The target was a DUF3618 domain-containing protein from Actinomycetes, possibly just one domain of it. Its binding site ran along a helical stretch of mixed charged and nonpolar residues and continued into a greasier helical region.

Target sequence: MSNDPERIEREVERAREELARVVDQLAVRLDPKKVTGEAKNWLVVKLNEPAVKYALLGFGGLFAFLALRKLVGGKKD

The binder was a 74-residue miniprotein with two helices joined by a loop.

Starting sequence: SELERLEIIARELDELRRQMDAVGAFIAEALKTAPPGLRKDLRETRSMNEHARRHLRRIQRENAEAMAEVLANN

Predicted complex (target, then binder):
């Protein structure tokens, strides 16, 4: 009962929400529109690095999943 | 089957772990060159990511225990 797959899936959803909050904080705190001077230049250079671009593509799947979850989760089962 | 569902969950957990590891690697690399005004935000976000990783490790342990129980009962 305590280890059934449905309960574990609910814990997985909570962990996904925790990761989404981490990514959201990065997006808010590292927004080039909200920083100036040397920090802005650093951010622009970092966001143009190929490694960062490929990482952001990987996160695209996470964001799509979270968007679908909000649509389904907003409706009662 | 129950084992098959738990194996699907294990794959989802491993995907999340890779994503949390990627976030951690990005933050660690960023901290090497980040200007002082961004370092506090990066450290705070690193702490949030570490909390999520600890929670994920607990879930992985529970799922592995559930799989072991299913296998032991068959």
């Amino acid at each position: 009962m305590s280890n059934d797959p449905e309960r574990i899936e609910r814990e997985v959803e909570r962990a996904r929400e925790e990761l989404a909050r981490v990514v959201d904080q990065l997006a808010v705190r590292l927004d080039p529109k909200k920083v100036t001077g040397e920090a802005k230049n650093w951010l622009v250079v970092k966001l143009n690095e190929p490694a960062v671009k490929y990482a952001l593509l990987g996160f695209g799947g996470l964001f799509a999943f979270l968007a679908l979850r909000k649509l389904v989760g907003g409706k009662k089962d | 089957s129950e084992l098959e569902r738990l194996e699907i969950i294990a794959r989802e957990l491993d995907e999340l772990r890779r994503q949390m590891d990627a976030v951690g690697a990005f933050i660690a690399e960023a901290l090497k060159t980040a200007p002082p005004g961004l370092r506090k935000d990066l450290r705070e976000t690193r702490s949030m990511n570490e909390h999520a990783r600890r929670h994920l490790r607990r879930i992985q342990r529970e799922n592995a225990e559930a799989m072991a129980e299913v296998l032991a009962n068959n």

All structures and effects on binding described here came from computation, not experiment.

The first design made two swaps in the binder's first helix, I9→F and A25→T, and predicted binding stayed about the same. The phenylalanine kept isoleucine's contacts with target P5, I8 and E9 and also reached V12, while position 25 found no lasting partner either way. Other contacts came and went, and the starting design remained the running best.

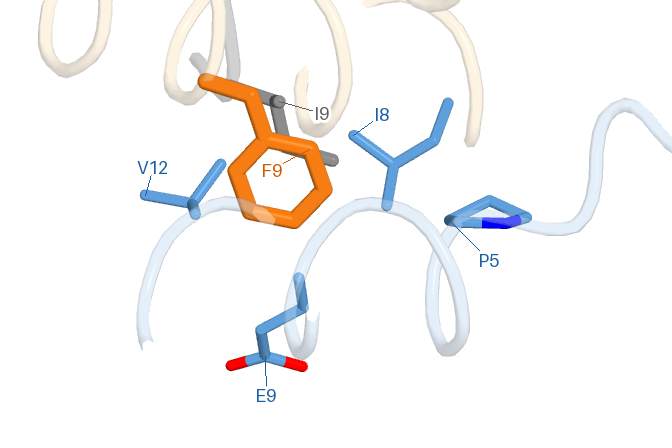
Binder swap I9→F, with the old side chain in gray, the new one in orange, and target P5, I8, E9 and V12 in blue. The close-ups each come from a single predicted structure, whose polar contacts are dashed; a bond that most other predictions lack is treated as absent in the text.

T45→S and N63→I, both in the second helix, were predicted to impair binding. Serine still hydrogen-bonded to target Q25 and rested against L26, and isoleucine met target I8 as asparagine had. The contacts did not explain the decline.

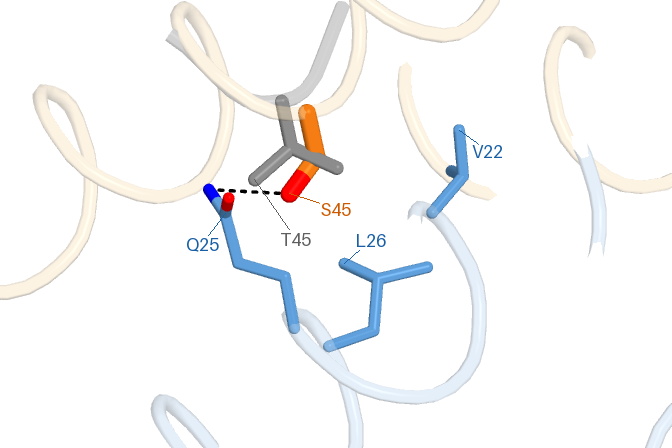
Binder swap T45→S beside target V22, Q25 and L26.

A22→S and A30→M, in the first helix, were predicted to improve binding. Serine reached target G58 and F59, where alanine had no steady contact. Methionine kept target W42 and added K46 and V52, while binder F26 gained target L47, L56 and F59. The pair probably filled out this largely nonpolar surface, and both swaps entered the running best.

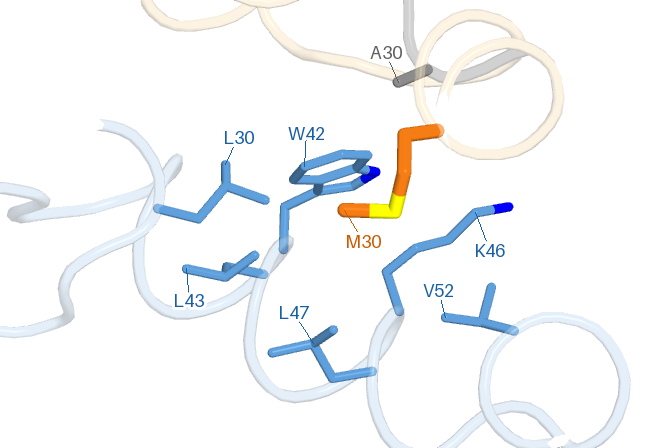
Binder swap A30→M among target W42, K46, L47 and V52.

The next design combined I9→F and A25→T with T45→Y and I59→V, and predicted binding improved. Binder F9 again added target V12, and binder T25 now met target A55. Tyrosine traded a hydrogen bond to target Q25 for packing across Q25, L26 and R29, plausibly suiting a broad ring. The shorter valine kept target E11 but lost V12. No single swap could be credited, and all four were carried forward.

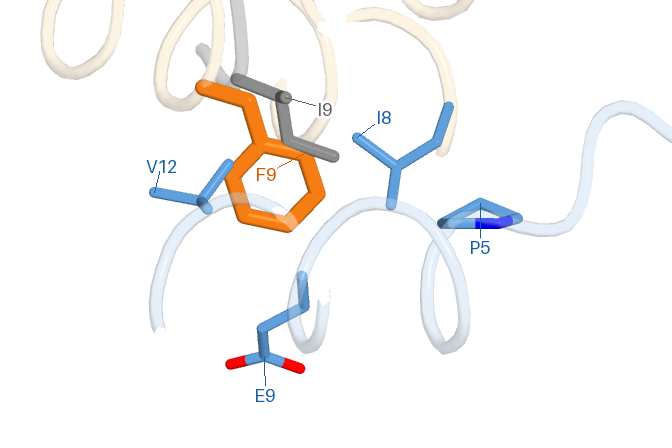
Binder swap I9→F next to target P5, I8, E9 and V12.

With R5→K and D41→E, predicted binding was essentially unchanged. In the first helix, lysine lost arginine's salt bridge to target E9 and only grazed P5. In the second, glutamate preserved aspartate's salt bridge and packing with target R29. Neither swap was kept.

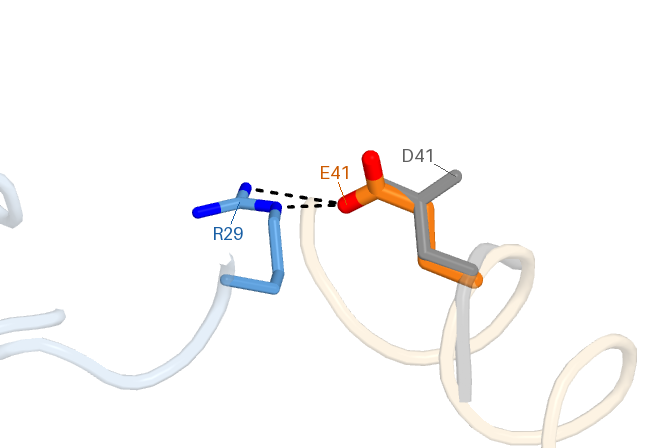
Binder swap D41→E beside target R29.

F26→A and E62→A were predicted to impair binding severely. The first-helix phenylalanine had nestled among target L26, L30, L47, V52, L56 and F59, of which alanine retained only L56. The second-helix swap removed a salt bridge to target R7. Emptying a hydrophobic cluster seemed a likely cause, although the two losses could not be separated.

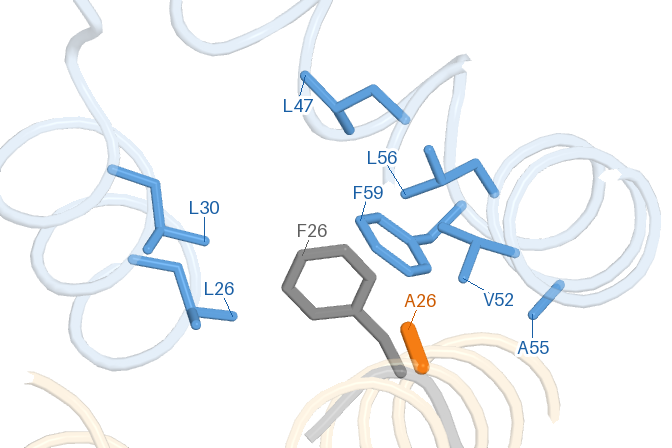
Binder swap F26→A among target L26, L30, L47, V52, L56 and F59.

Pairing L6→Y with L42→M made little difference to predicted binding. Near the start of the first helix, tyrosine kept target P5, added I8 and hydrogen-bonded to the backbone of N3. In the second helix, methionine settled against target L26, which leucine had only brushed. Despite these added contacts, the running best stood.

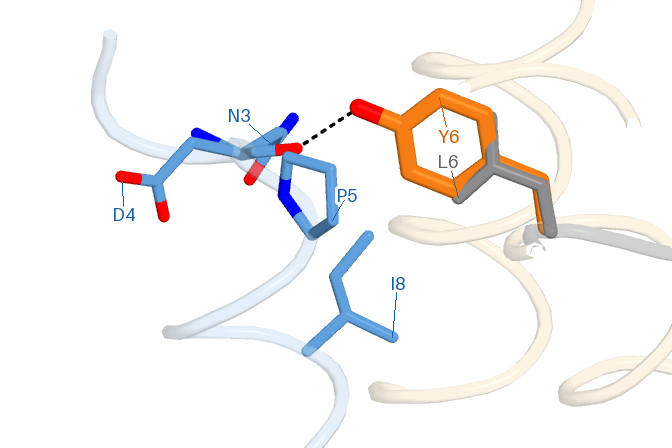
Binder swap L6→Y near target N3, D4, P5 and I8.

A design carrying L16→Q, T33→Y, N49→F and V59→M was predicted to impair binding greatly, and could not be placed reliably on the target. The original side chains had met target A15 and R16, W42, V22, and E11, respectively. Making the leucine polar or crowding in two rings may have spoiled the fit, but there were no trustworthy new contacts to check.

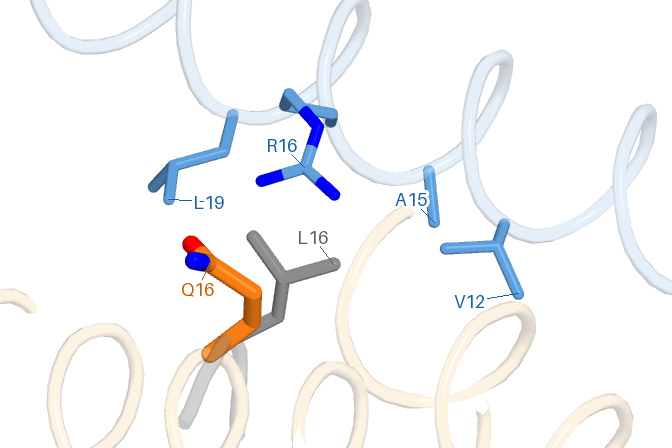
Binder swap L16→Q, overlaid on the earlier design's pose, with target V12, A15, R16 and L19.

E29→V and N49→Y together impaired predicted binding. Valine removed a first-helix negative charge that sat close to target E49, but the backbone hydrogen bond to target K46 and the packing on A51 went too, leaving faint contact with K46 and V52. In the second helix, tyrosine only skimmed target V22, where asparagine had packed. These losses may have outweighed any relief from charge repulsion.

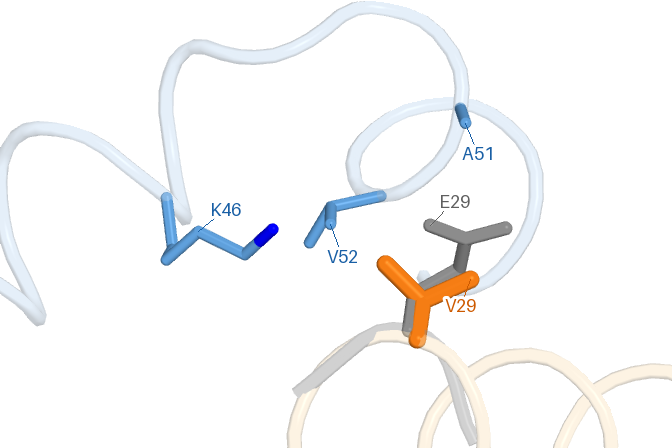
Binder swap E29→V beside target K46, A51 and V52.

E62→D and E69→H, late in the second helix, left predicted binding about level. The shorter aspartate still formed the salt bridge with target R7 and also touched N3. Histidine lost only a marginal contact with target N3. The running best stayed as it was.

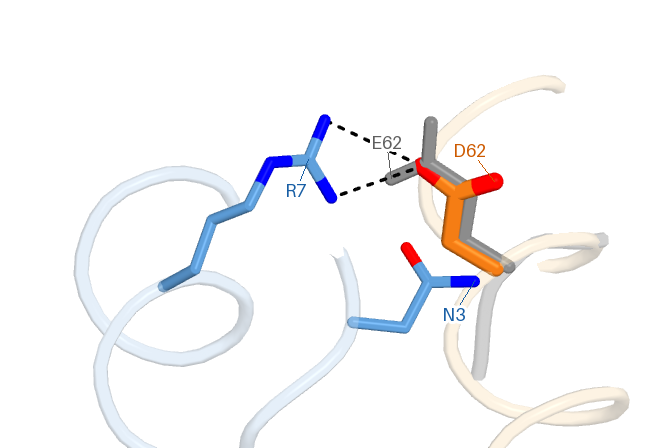
Binder swap E62→D with target N3 and R7.

G37→L and E69→R, at opposite ends of the second helix, had no clear effect on predicted binding and were not kept. Position 37 hydrogen-bonded to target R29 through the backbone, which leucine could do as well as glycine. Arginine made no lasting contact where glutamate had grazed target N3.

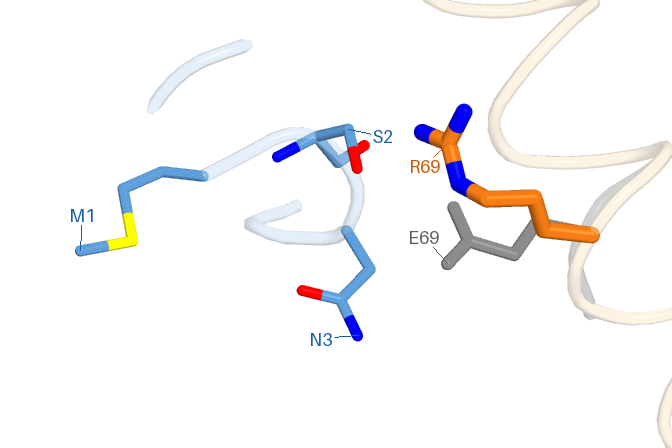
Binder swap E69→R with target M1, S2 and N3.

T33→P in the loop and L38→I just beyond it were predicted to improve binding. Proline gave up threonine's side-chain hydrogen bond to target W42 but kept the backbone one. Isoleucine stayed on target W42 while letting go of R29 and L30, and binder K32 gained a backbone hydrogen bond to target K46. Proline may have steadied the loop, though the contacts alone did not account for the gain. Both swaps joined the running best.

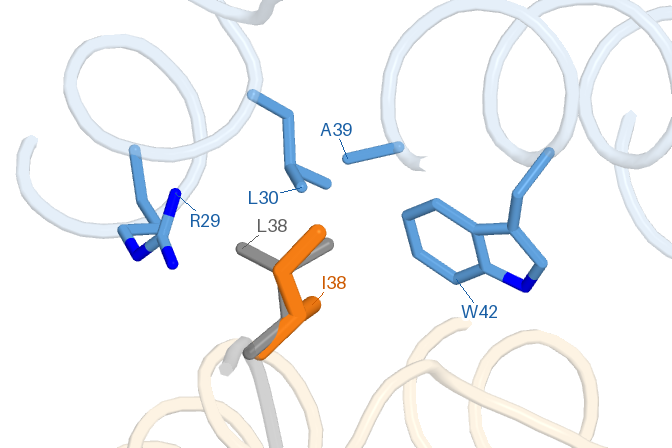
Binder swap L38→I among target R29, L30, A39 and W42.

For E12→Q with Y45→M, the prediction was impaired binding. In the first helix, neutral glutamine lost the salt bridge to target R16 and made only light contact with V12 and R16. Methionine met the same target residues as tyrosine, and binder E44 regained a salt bridge to target R29. The missing charge, the missing ring or both could have been responsible.

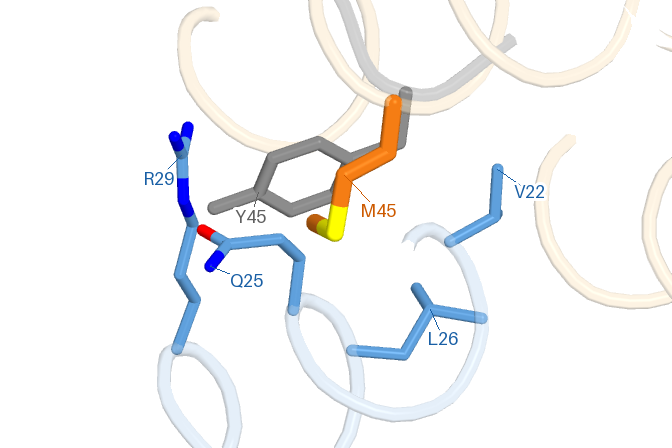
Binder swap Y45→M beside target V22, Q25, L26 and R29.

F9→H, M30→Q, L42→V and H55→Y sharply impaired predicted binding, leaving no dependable model of the complex. Binder F9 had covered the patch around target I8, while binder M30 and L42 had both leaned on target W42. Binder H55 had hydrogen-bonded to target E11 and E18. More polar or smaller side chains at the packing positions, plus a bulkier one at 55, probably disturbed several anchors at once.

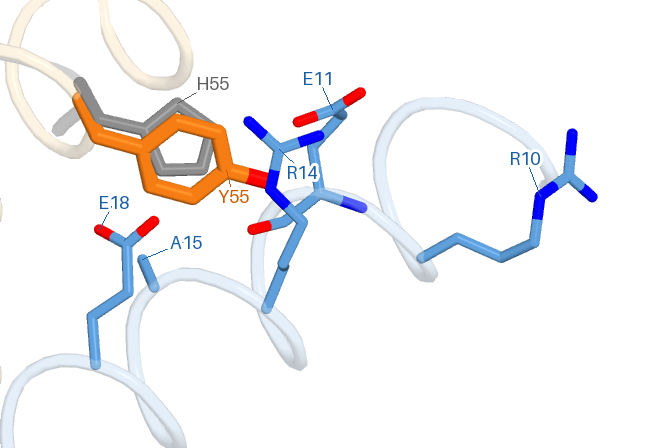
Binder swap H55→Y, overlaid on the earlier design's pose, with target E11, R14, A15 and E18.

Combining I38→G, Y45→I, N49→L and V59→I was predicted to impair binding heavily. Glycine lost hold of target W42, as did the binder's loop residues P33 and A34. The other swapped positions kept their partners, and binder I59 added target V12. That pointed to a loosened grip on the tryptophan, although glycine was not tested alone.

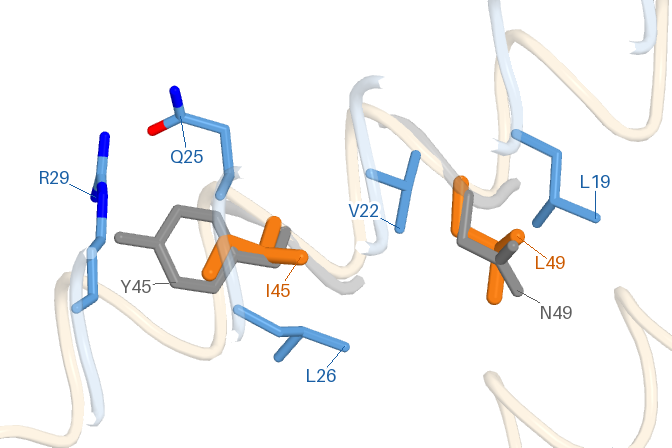
Binder swaps Y45→I and N49→L with target L19, V22, Q25, L26 and R29.

R5→Q, together with the reversions F9→I, I38→L and Y45→T, was predicted to impair binding. Glutamine exchanged the salt bridge to target E9 for contact with P5, isoleucine fell short of target V12, and leucine stayed on target W42. Threonine recovered its hydrogen bond to target Q25 but lacked tyrosine's reach to R29. Reduced aromatic packing may have contributed.

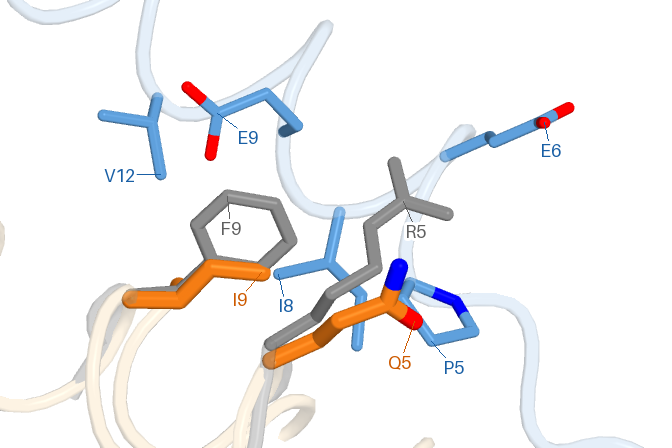
Binder swaps F9→I and R5→Q with target P5, E6, I8, E9 and V12.

The best design overall carried I9→F, A22→S, A25→T, A30→M, T33→P, L38→I, T45→Y and I59→V. Together these were predicted to improve binding greatly over the start, with a confidently modelled interface.

Final sequence: SELERLEIFARELDELRRQMDSVGTFIAEMLKPAPPGIRKDLREYRSMNEHARRHLRRVQRENAEAMAEVLANN

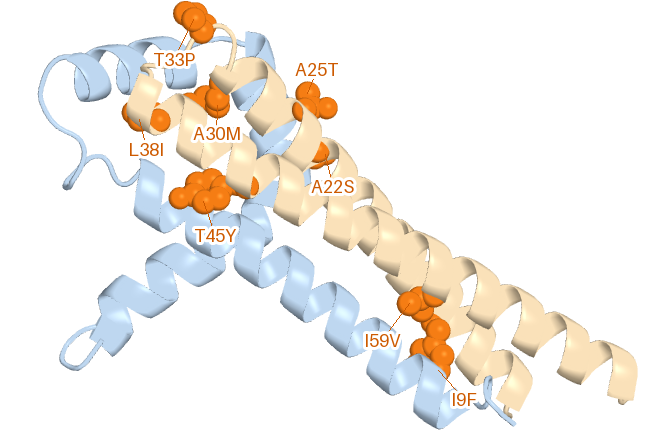
The whole final complex, with the target in pale blue, the binder in pale orange, and side chains that differ from the start as orange spheres.

Against this target, the predictions favored large nonpolar side chains on the greasy region: binder F26 among target L26, L30, V52, L56 and F59, and binder M30 against target W42 and V52. They also favored wrapping target W42 with binder P33, A34, P35 and I38, and laying a tyrosine at binder position 45 across target Q25, L26 and R29. Along the charged stretch, the favored design paired acidic binder residues 12 and 62 with target R16 and R7, and binder H55 with target E11 and E18.

The predictions argued against stripping the side chains at binder positions 26 or 38, neutralizing 12 or 62, making 16 or 30 polar, and replacing Y45 or N49, though each warning rested on swaps made in groups. Binder positions 5, 6, 37 and 69 tolerated some change, and extra contacts alone did not ensure better predicted binding.